# Fitting a nanobody to an Iodobacter DUF6869 protein

A tryptophan juts from a helix at this site on the Iodobacter DUF6869 domain-containing protein, with other aromatic rings and several acidic side chains nearby.

Target: MNQPPVISPELISAWIKIQHAGAESEIADQLWWAWEEVFFFSQKNPEHTFAFILATLREDSSNKIMANLSAGPLEDLIENFGESMIEKIEQEAKTNPLFASLLGGVWQGSTPDEIWSRVTAAWDRRGWDGLPDE

Starting nanobody: QVQLQESGGGVVGPGGSLRLACAFSGRDVTILYIAWFRQTPGEERDFVAAINLKGGSTSYGDFVEGRFTITRDNAKNTVNLQMNFLKPEDTADYYCAAIVRERPYGPYYYWGQGTQVTVSS

Modelled complex:
Amino acid sequence: MNQPPVISPELISAWIKIQHAGAESEIADQLWWAWEEVFFFSQKNPEHTFAFILATLREDSSNKIMANLSAGPLEDLIENFGESMIEKIEQEAKTNPLFASLLGGVWQGSTPDEIWSRVTAAWDRRGWDGLPDE
Amino acid sequence: QVQLQESGGGVVGPGGSLRLACAFSGRDVTILYIAWFRQTPGEERDFVAAINLKGGSTSYGDFVEGRFTITRDNAKNTVNLQMNFLKPEDTADYYCAAIVRERPYGPYYYWGQGTQVTVSS
């Protein structure tokens, strides 16, 4: 029986605090281990990253957290592991409106076009200040 | 704002070594990490290694298996990737990246032009 990875509540809380305080803050200095942990597993472990994103989104869906999840670990997940994760991303977006909205903030970067077309088909761009810069 | 220049790529036989260098500079930005990625045409990007410019901590992709070492030369604004025991599977374009907090919502990547590493028997 496969179970989703369990993400430490301490990690989630610390990462959220950094985002609200800012990367140059004293709080971020004290909690840097959390930023580093998330950054590194987003490069190496797709299941852990996906679980972290979902757990964090359940804890805090404020605009700043949405923006930083989208531009950080979610974008990295798609660029690094899109082929293996796209089906999970699509299924989550169908059943979780907050995740569909989160997905709307991702940029293509190096993501192959086939995967990117599936991302854009699944997302909800309403709530992201509209269109990209001209 | 951020400039990156890779060097050190080339052709070696299996088991050989190469040392890649990434010279970086930035104005009006704080660079958080220097990282190496690799990519083969038609495939997804692989994370190779990163070094935290503030604290010096490092991380490596699992495929590295202790064969590569990332270091920073503080005097020269250069990050090096020592690659030992190279295998044909290590053949790729290697890219240096600077991870900065310029984008208001998260990290932003500046990329070098890449340097080719070819391991052929």

All structures here are computed, and every effect on binding is an estimate that no experiment has checked. Numbering is sequential along each chain, not an antibody scheme. Each round alters the parent sequence, meaning the best nanobody so far, and residues are the binder's unless labeled as the target's.

## The CDR loops and the aromatic helix

Round 1. With Y33->P, P107->A and Y108->D, the complex is predicted to form far less readily. In the parent sequence, Y33 of CDR1 lies against target W35, F39 and F40 and hydrogen-bonds to target E36, while the two CDR3 residues have no steady partners. The variant cannot be placed reliably, so blaming the lost tyrosine 33 is an inference.

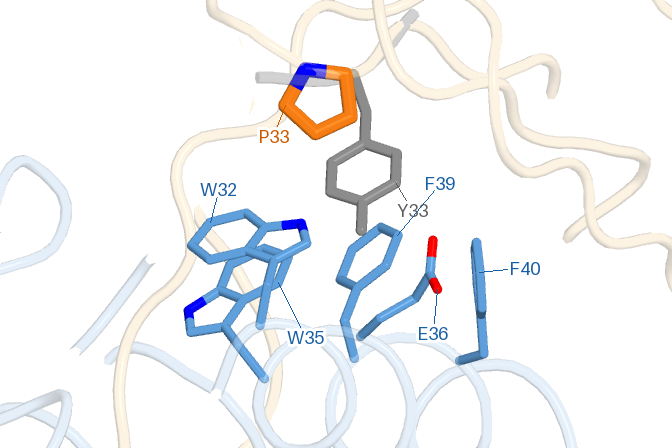
Y33->P on the parent's pose, with the old side chain gray, the new one orange, and target W35, E36, F39 and F40 blue. In every panel, a dashed line is a polar contact in that particular model; the text goes by what most predictions agree on, which may be fewer bonds.

Round 2. The variant with Y33->P, K54->Y and S57->G behaves as a compromised binder in the prediction. Besides the Y33 ring, it gives up two CDR2 links: K54's salt bridge to target D29 and S57's hydrogen bond to target E36. No dependable pose emerges.

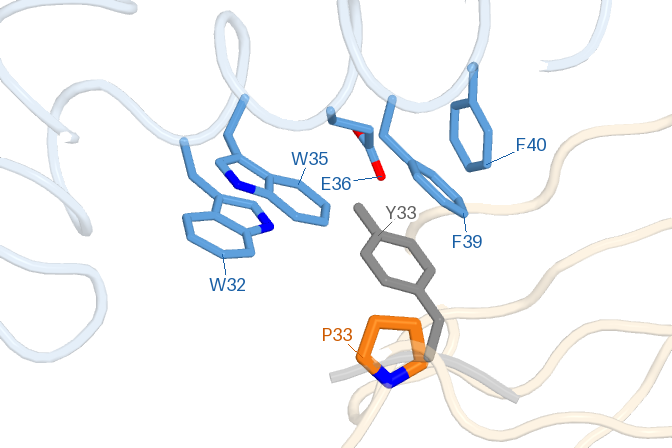
Y33->P overlaid on the parent's pose, beside target W32, W35 and E36.

Round 3. S59->L, in CDR2, seems to hurt predicted binding. Serine rests against target F40, and leucine looks like a reasonable partner for that ring, yet the variant's placement is uncertain. The contacts don't explain this one.

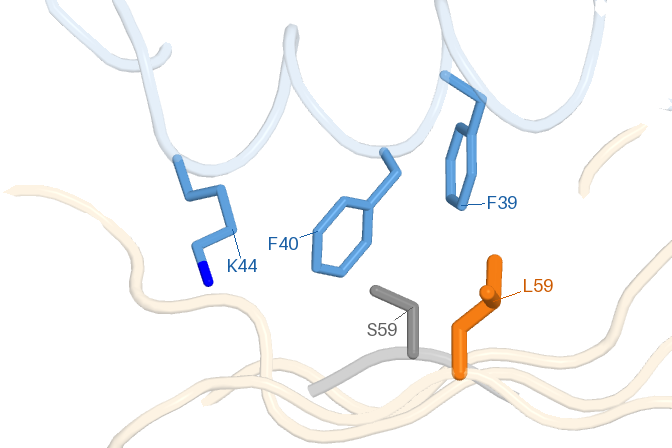
S59->L near target F39, F40 and K44.

Round 4. The L32->F, R103->V, Y105->Q variant is predicted to bind worse. F32 keeps leucine's contact with target W32 but not target W35. Valine loses R103's salt bridge to target E75 and its packing against target A71 and W107, and glutamine loses Y105's contact with target A67. Gains elsewhere apparently don't compensate.

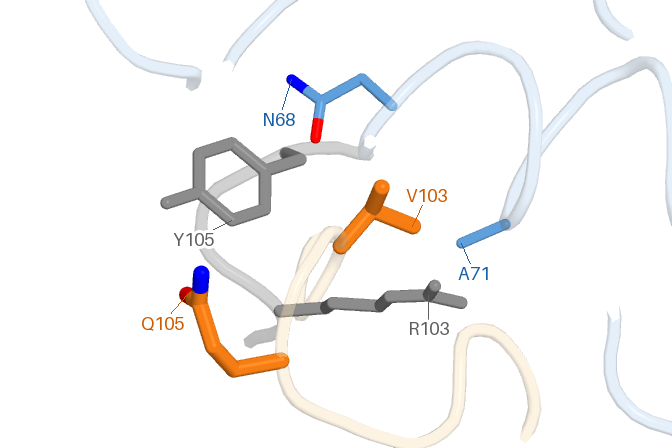
Y105->Q and R103->V near target N68 and A71, with the parent laid onto the new pose.

Round 5. Y33->W alone is expected to weaken the complex greatly, and yields no trustworthy pose. Being aromatic is evidently not enough: the indole may be too bulky, and it lacks tyrosine's hydroxyl for target E36.

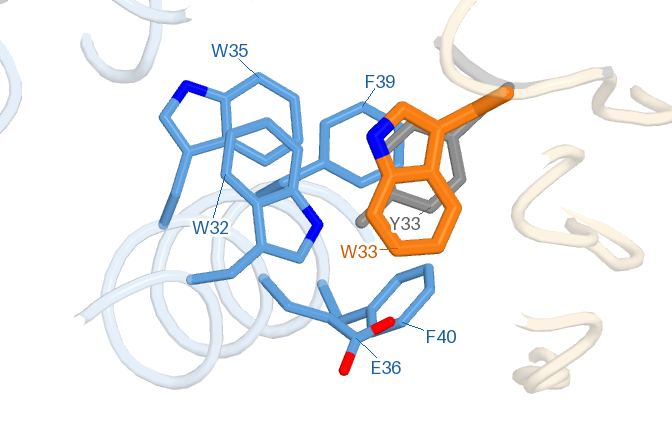
Y33->W on the parent's pose, among target W35, E36, F39 and F40.

Round 6. After T30->I, Y33->P and P107->A, the modeled complex forms less readily and has no clear geometry. T30 only grazes target E24 and P107 has no steady partner, so losing Y33 is again the likeliest cause.

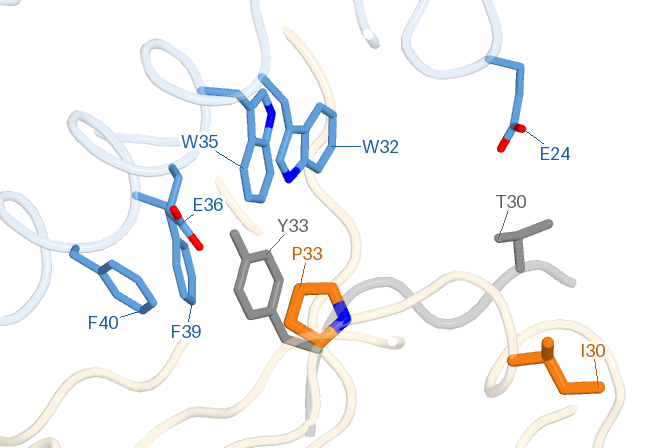
Y33->P and T30->I on the parent's pose, with target E24, W35 and E36.

## CDR3 and the acidic helix

Round 7. The Y109->M variant is modeled as a poorer binder, with no settled pose. Y109 hydrogen-bonds to target Q43 and D76, which methionine's largely nonpolar side chain is unlikely to reproduce. The starting nanobody is still the parent sequence.

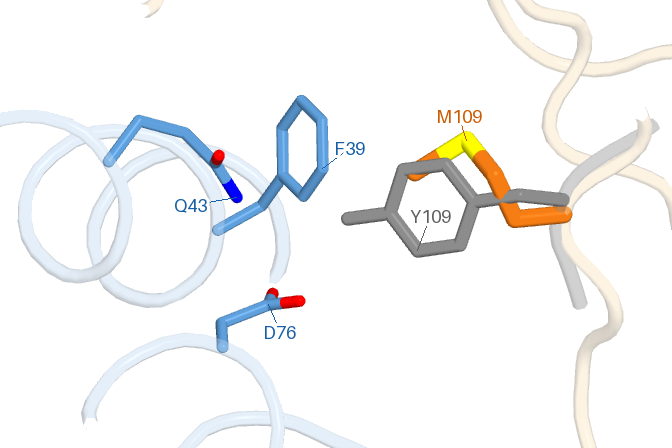
Y109->M on the parent's pose, facing target F39, Q43 and D76.

Round 8. Y109->R seems to help predicted binding. Arginine keeps the hydrogen bond to target Q43, adds one to target N80, and forms salt bridges with target D76 and E79. A long, positive hydrogen-bond donor appears to suit this acidic patch, even though framework R45 loses some contacts there. This becomes the parent sequence.

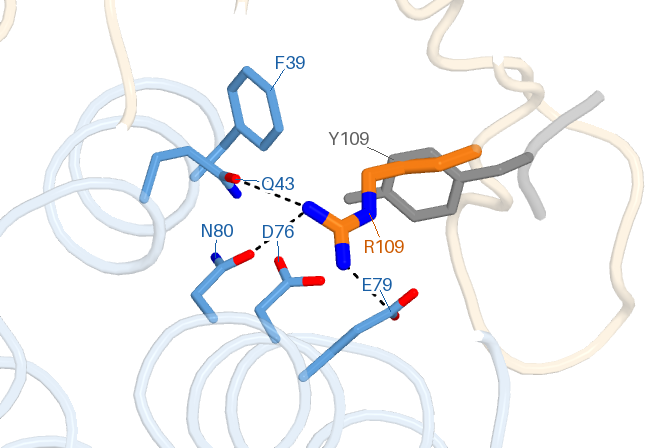
Y109->R with target Q43, D76, E79 and N80.

Round 9. The L32->R, Y33->R, R103->G variant binds far worse by prediction and cannot be positioned with confidence. It puts charges where L32 and Y33 lie against the target's aromatic rings, and removes the bridge to target E75. An acidic target apparently doesn't welcome arginine everywhere.

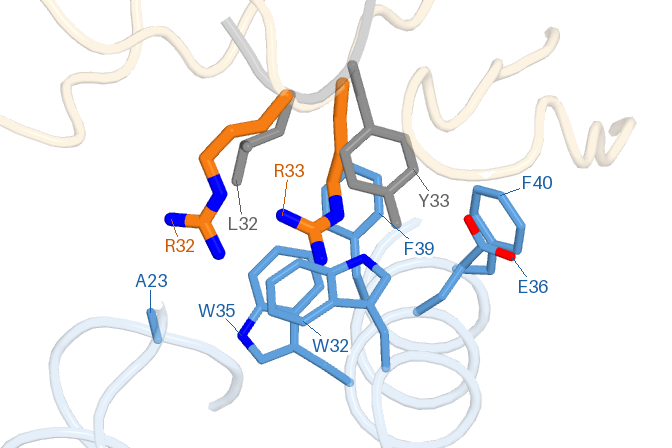
Y33->R and L32->R on the parent's pose, against target W32, W35, E36 and F39.

Round 10. S59->T, I99->V and R109->G together are expected to weaken the complex sharply. Glycine erases R109's polar network, plausibly the main cost. Without a reliable pose, I can't exclude harm from the subtler changes at S59, beside target F40 and K44, and I99, beside target F39.

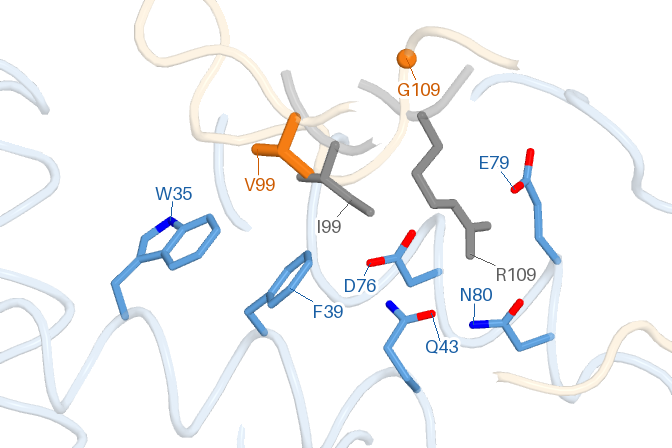
R109->G and I99->V near target F39, Q43, D76 and E79.

## Around the target's tryptophans and phenylalanines

Round 11. With G55->R, R101->Y and Y108->R, the complex is predicted to form more readily. Where glycine had no partner, R55 pairs with target D29 and leans on target W32. Y101 trades a salt bridge to target E24 for packing against target W35, still touching target A23. R108 loses tyrosine's contact with target W107 and finds nothing steady in this model. No single change can claim the credit, and all three carry forward.

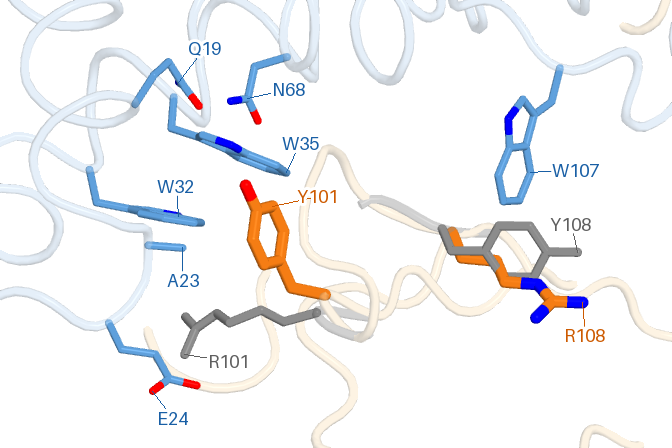
R101->Y and Y108->R with target A23, E24, W35 and W107.

Round 12. The variant carrying Y101->R, P104->E and R109->M is computed to be a severely compromised binder, of uncertain orientation. It surrenders Y101's ring packing and R109's links to target Q43, E79 and N80. Glutamate also brings negative charge toward an acidic target, where proline only brushed target N68.

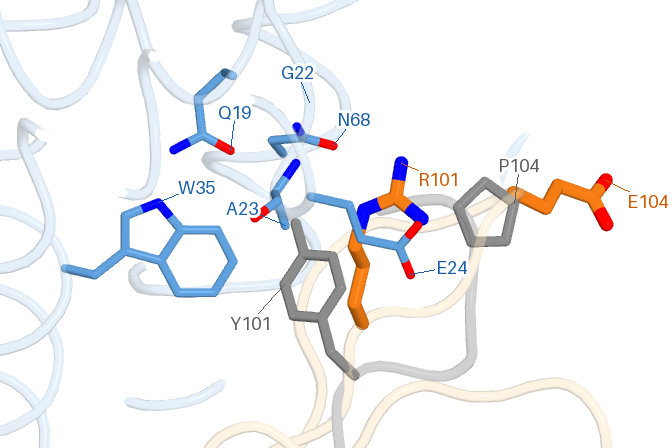
Y101->R and P104->E near target A23, E24, W35 and N68.

Round 13. Combining Y33->K, Y105->I and G106->A seems to hurt predicted binding badly, leaving no credible pose. Lysine probably can't replace the Y33 ring, and alanine may disturb G106's backbone hydrogen bond to target N68. Y105 has little contact to lose.

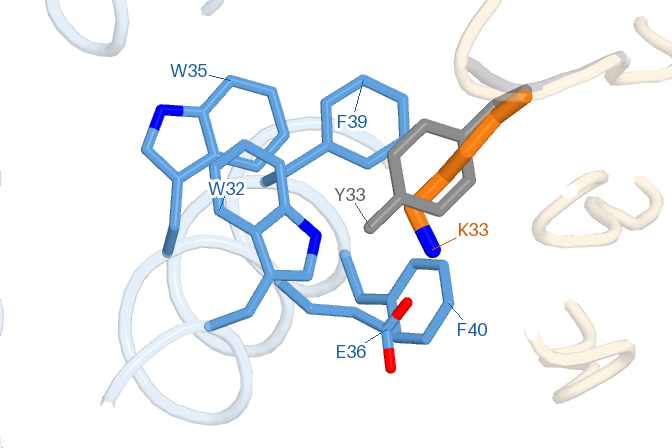
Y33->K on the parent's pose, beside target W32, W35, E36 and F39.

Round 14. The S59->L, R103->V, P107->A variant is predicted to bind better. L59 gives up a hydrogen bond to target K44 but spreads across target E36, F39 and F40. R103 has no steady contact by now, nor does valine, and A107 keeps proline's contact with target W35 while losing target G72. All three enter the parent sequence. Since S59->L alone scored as a setback in round 3, its value seems to depend on the surrounding sequence.

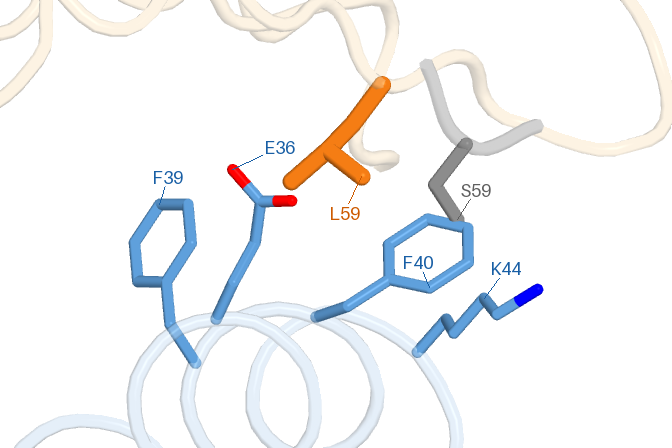
S59->L with target E36, F39, F40 and K44.

## CDR3 and the surface around target E75

Round 15. I99->L, R108->F and R109->E are expected to weaken the complex greatly. In the current parent sequence, R108 bridges to target E75, lies against target A71 and W107, and hydrogen-bonds to the backbone of target G105. In the variant the pose shifts: F108 meets target F39, L99 leaves that ring, and E109 holds nothing, presumably repelled by target D76 and E79.

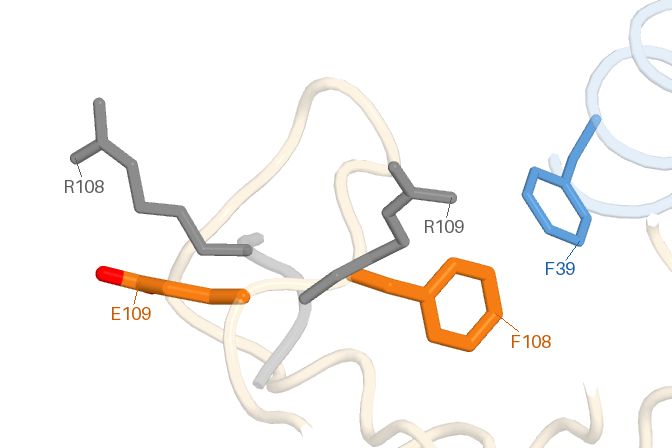
R108->F and R109->E near target F39, with the parent laid onto the new pose.

Round 16. After R55->K, Y105->F and A107->T, the modeled complex forms far less readily. Lysine keeps the charge but hardly reaches target D29 and W32, suggesting that arginine's length and flat tip matter. F105 meets target P132 and T107 stays on target W35, while Y33, S57 and L59 each lose a contact. Any of the three changes could contribute.

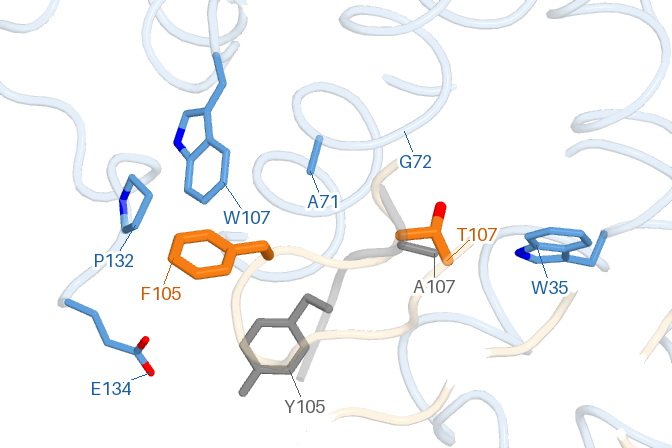
Y105->F and A107->T with target W35, A71, W107 and P132.

Round 17. The R108->L variant comes out as a much poorer predicted binder, with no reliable placement. Leucine could offer packing but neither the bridge to target E75 nor the hydrogen bond to target G105, so those polar links probably matter.

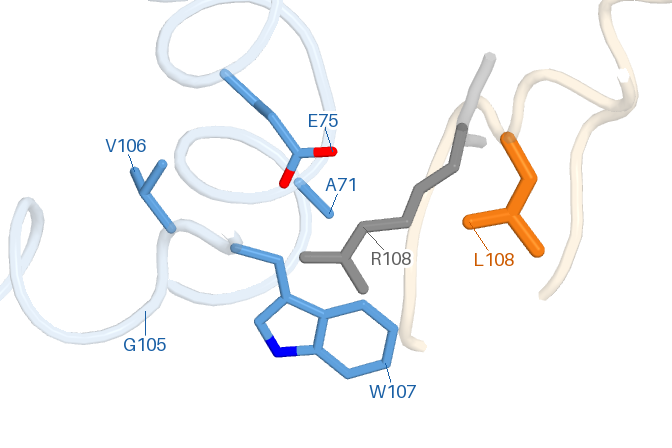
R108->L beside target A71, E75, G105 and W107.

Round 18. Y105->D, R108->Q and R109->Q seem to hurt predicted binding severely, and the pose is unresolved. Glutamines can donate hydrogen bonds but cannot form the salt bridges to target E75, D76 and E79. Aspartate, replacing a loosely engaged tyrosine, may add repulsion.

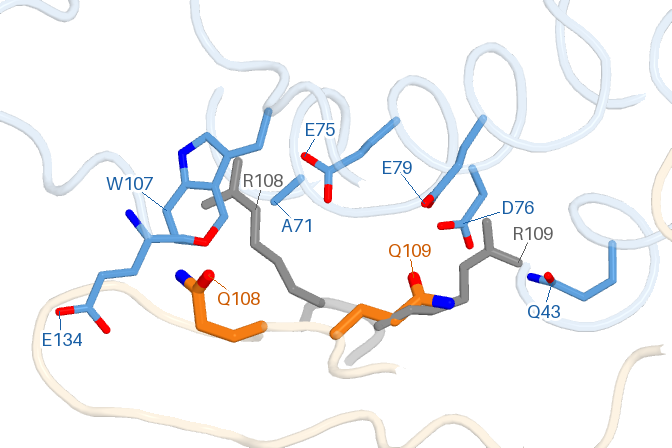
R109->Q and R108->Q on the parent's pose, facing target Q43, E75, D76 and E79.

## The whole interface

The best design comes from round 14 and is predicted to bind far better than the start. It carries G55->R, S59->L, R101->Y, R103->V, P107->A, Y108->R and Y109->R.

Final nanobody: QVQLQESGGGVVGPGGSLRLACAFSGRDVTILYIAWFRQTPGEERDFVAAINLKRGSTLYGDFVEGRFTITRDNAKNTVNLQMNFLKPEDTADYYCAAIVYEVPYGARRYWGQGTQVTVSS

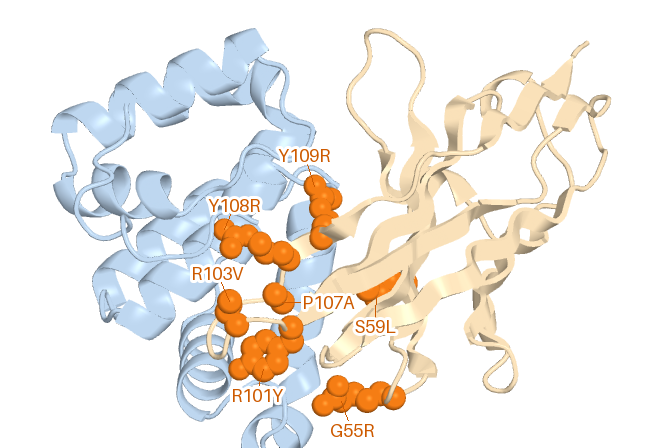
The final complex, with the target pale blue, the binder pale orange and side chains that differ from the start as orange spheres.

The predictions favor arginines at binder positions 108 and 109, facing target E75, D76 and E79, and tyrosine at 33, combining aromatic packing with a hydrogen bond to target E36. Single changes support all three. With less certainty, they favor arginine at 55 for target D29 and W32, tyrosine at 101 by target A23, and aliphatic side chains at 32, 99 and, depending on context, 59 against the aromatic helix.

They disfavor neutral or acidic replacements for the two CDR3 arginines, and proline, tryptophan or a positive charge in place of Y33.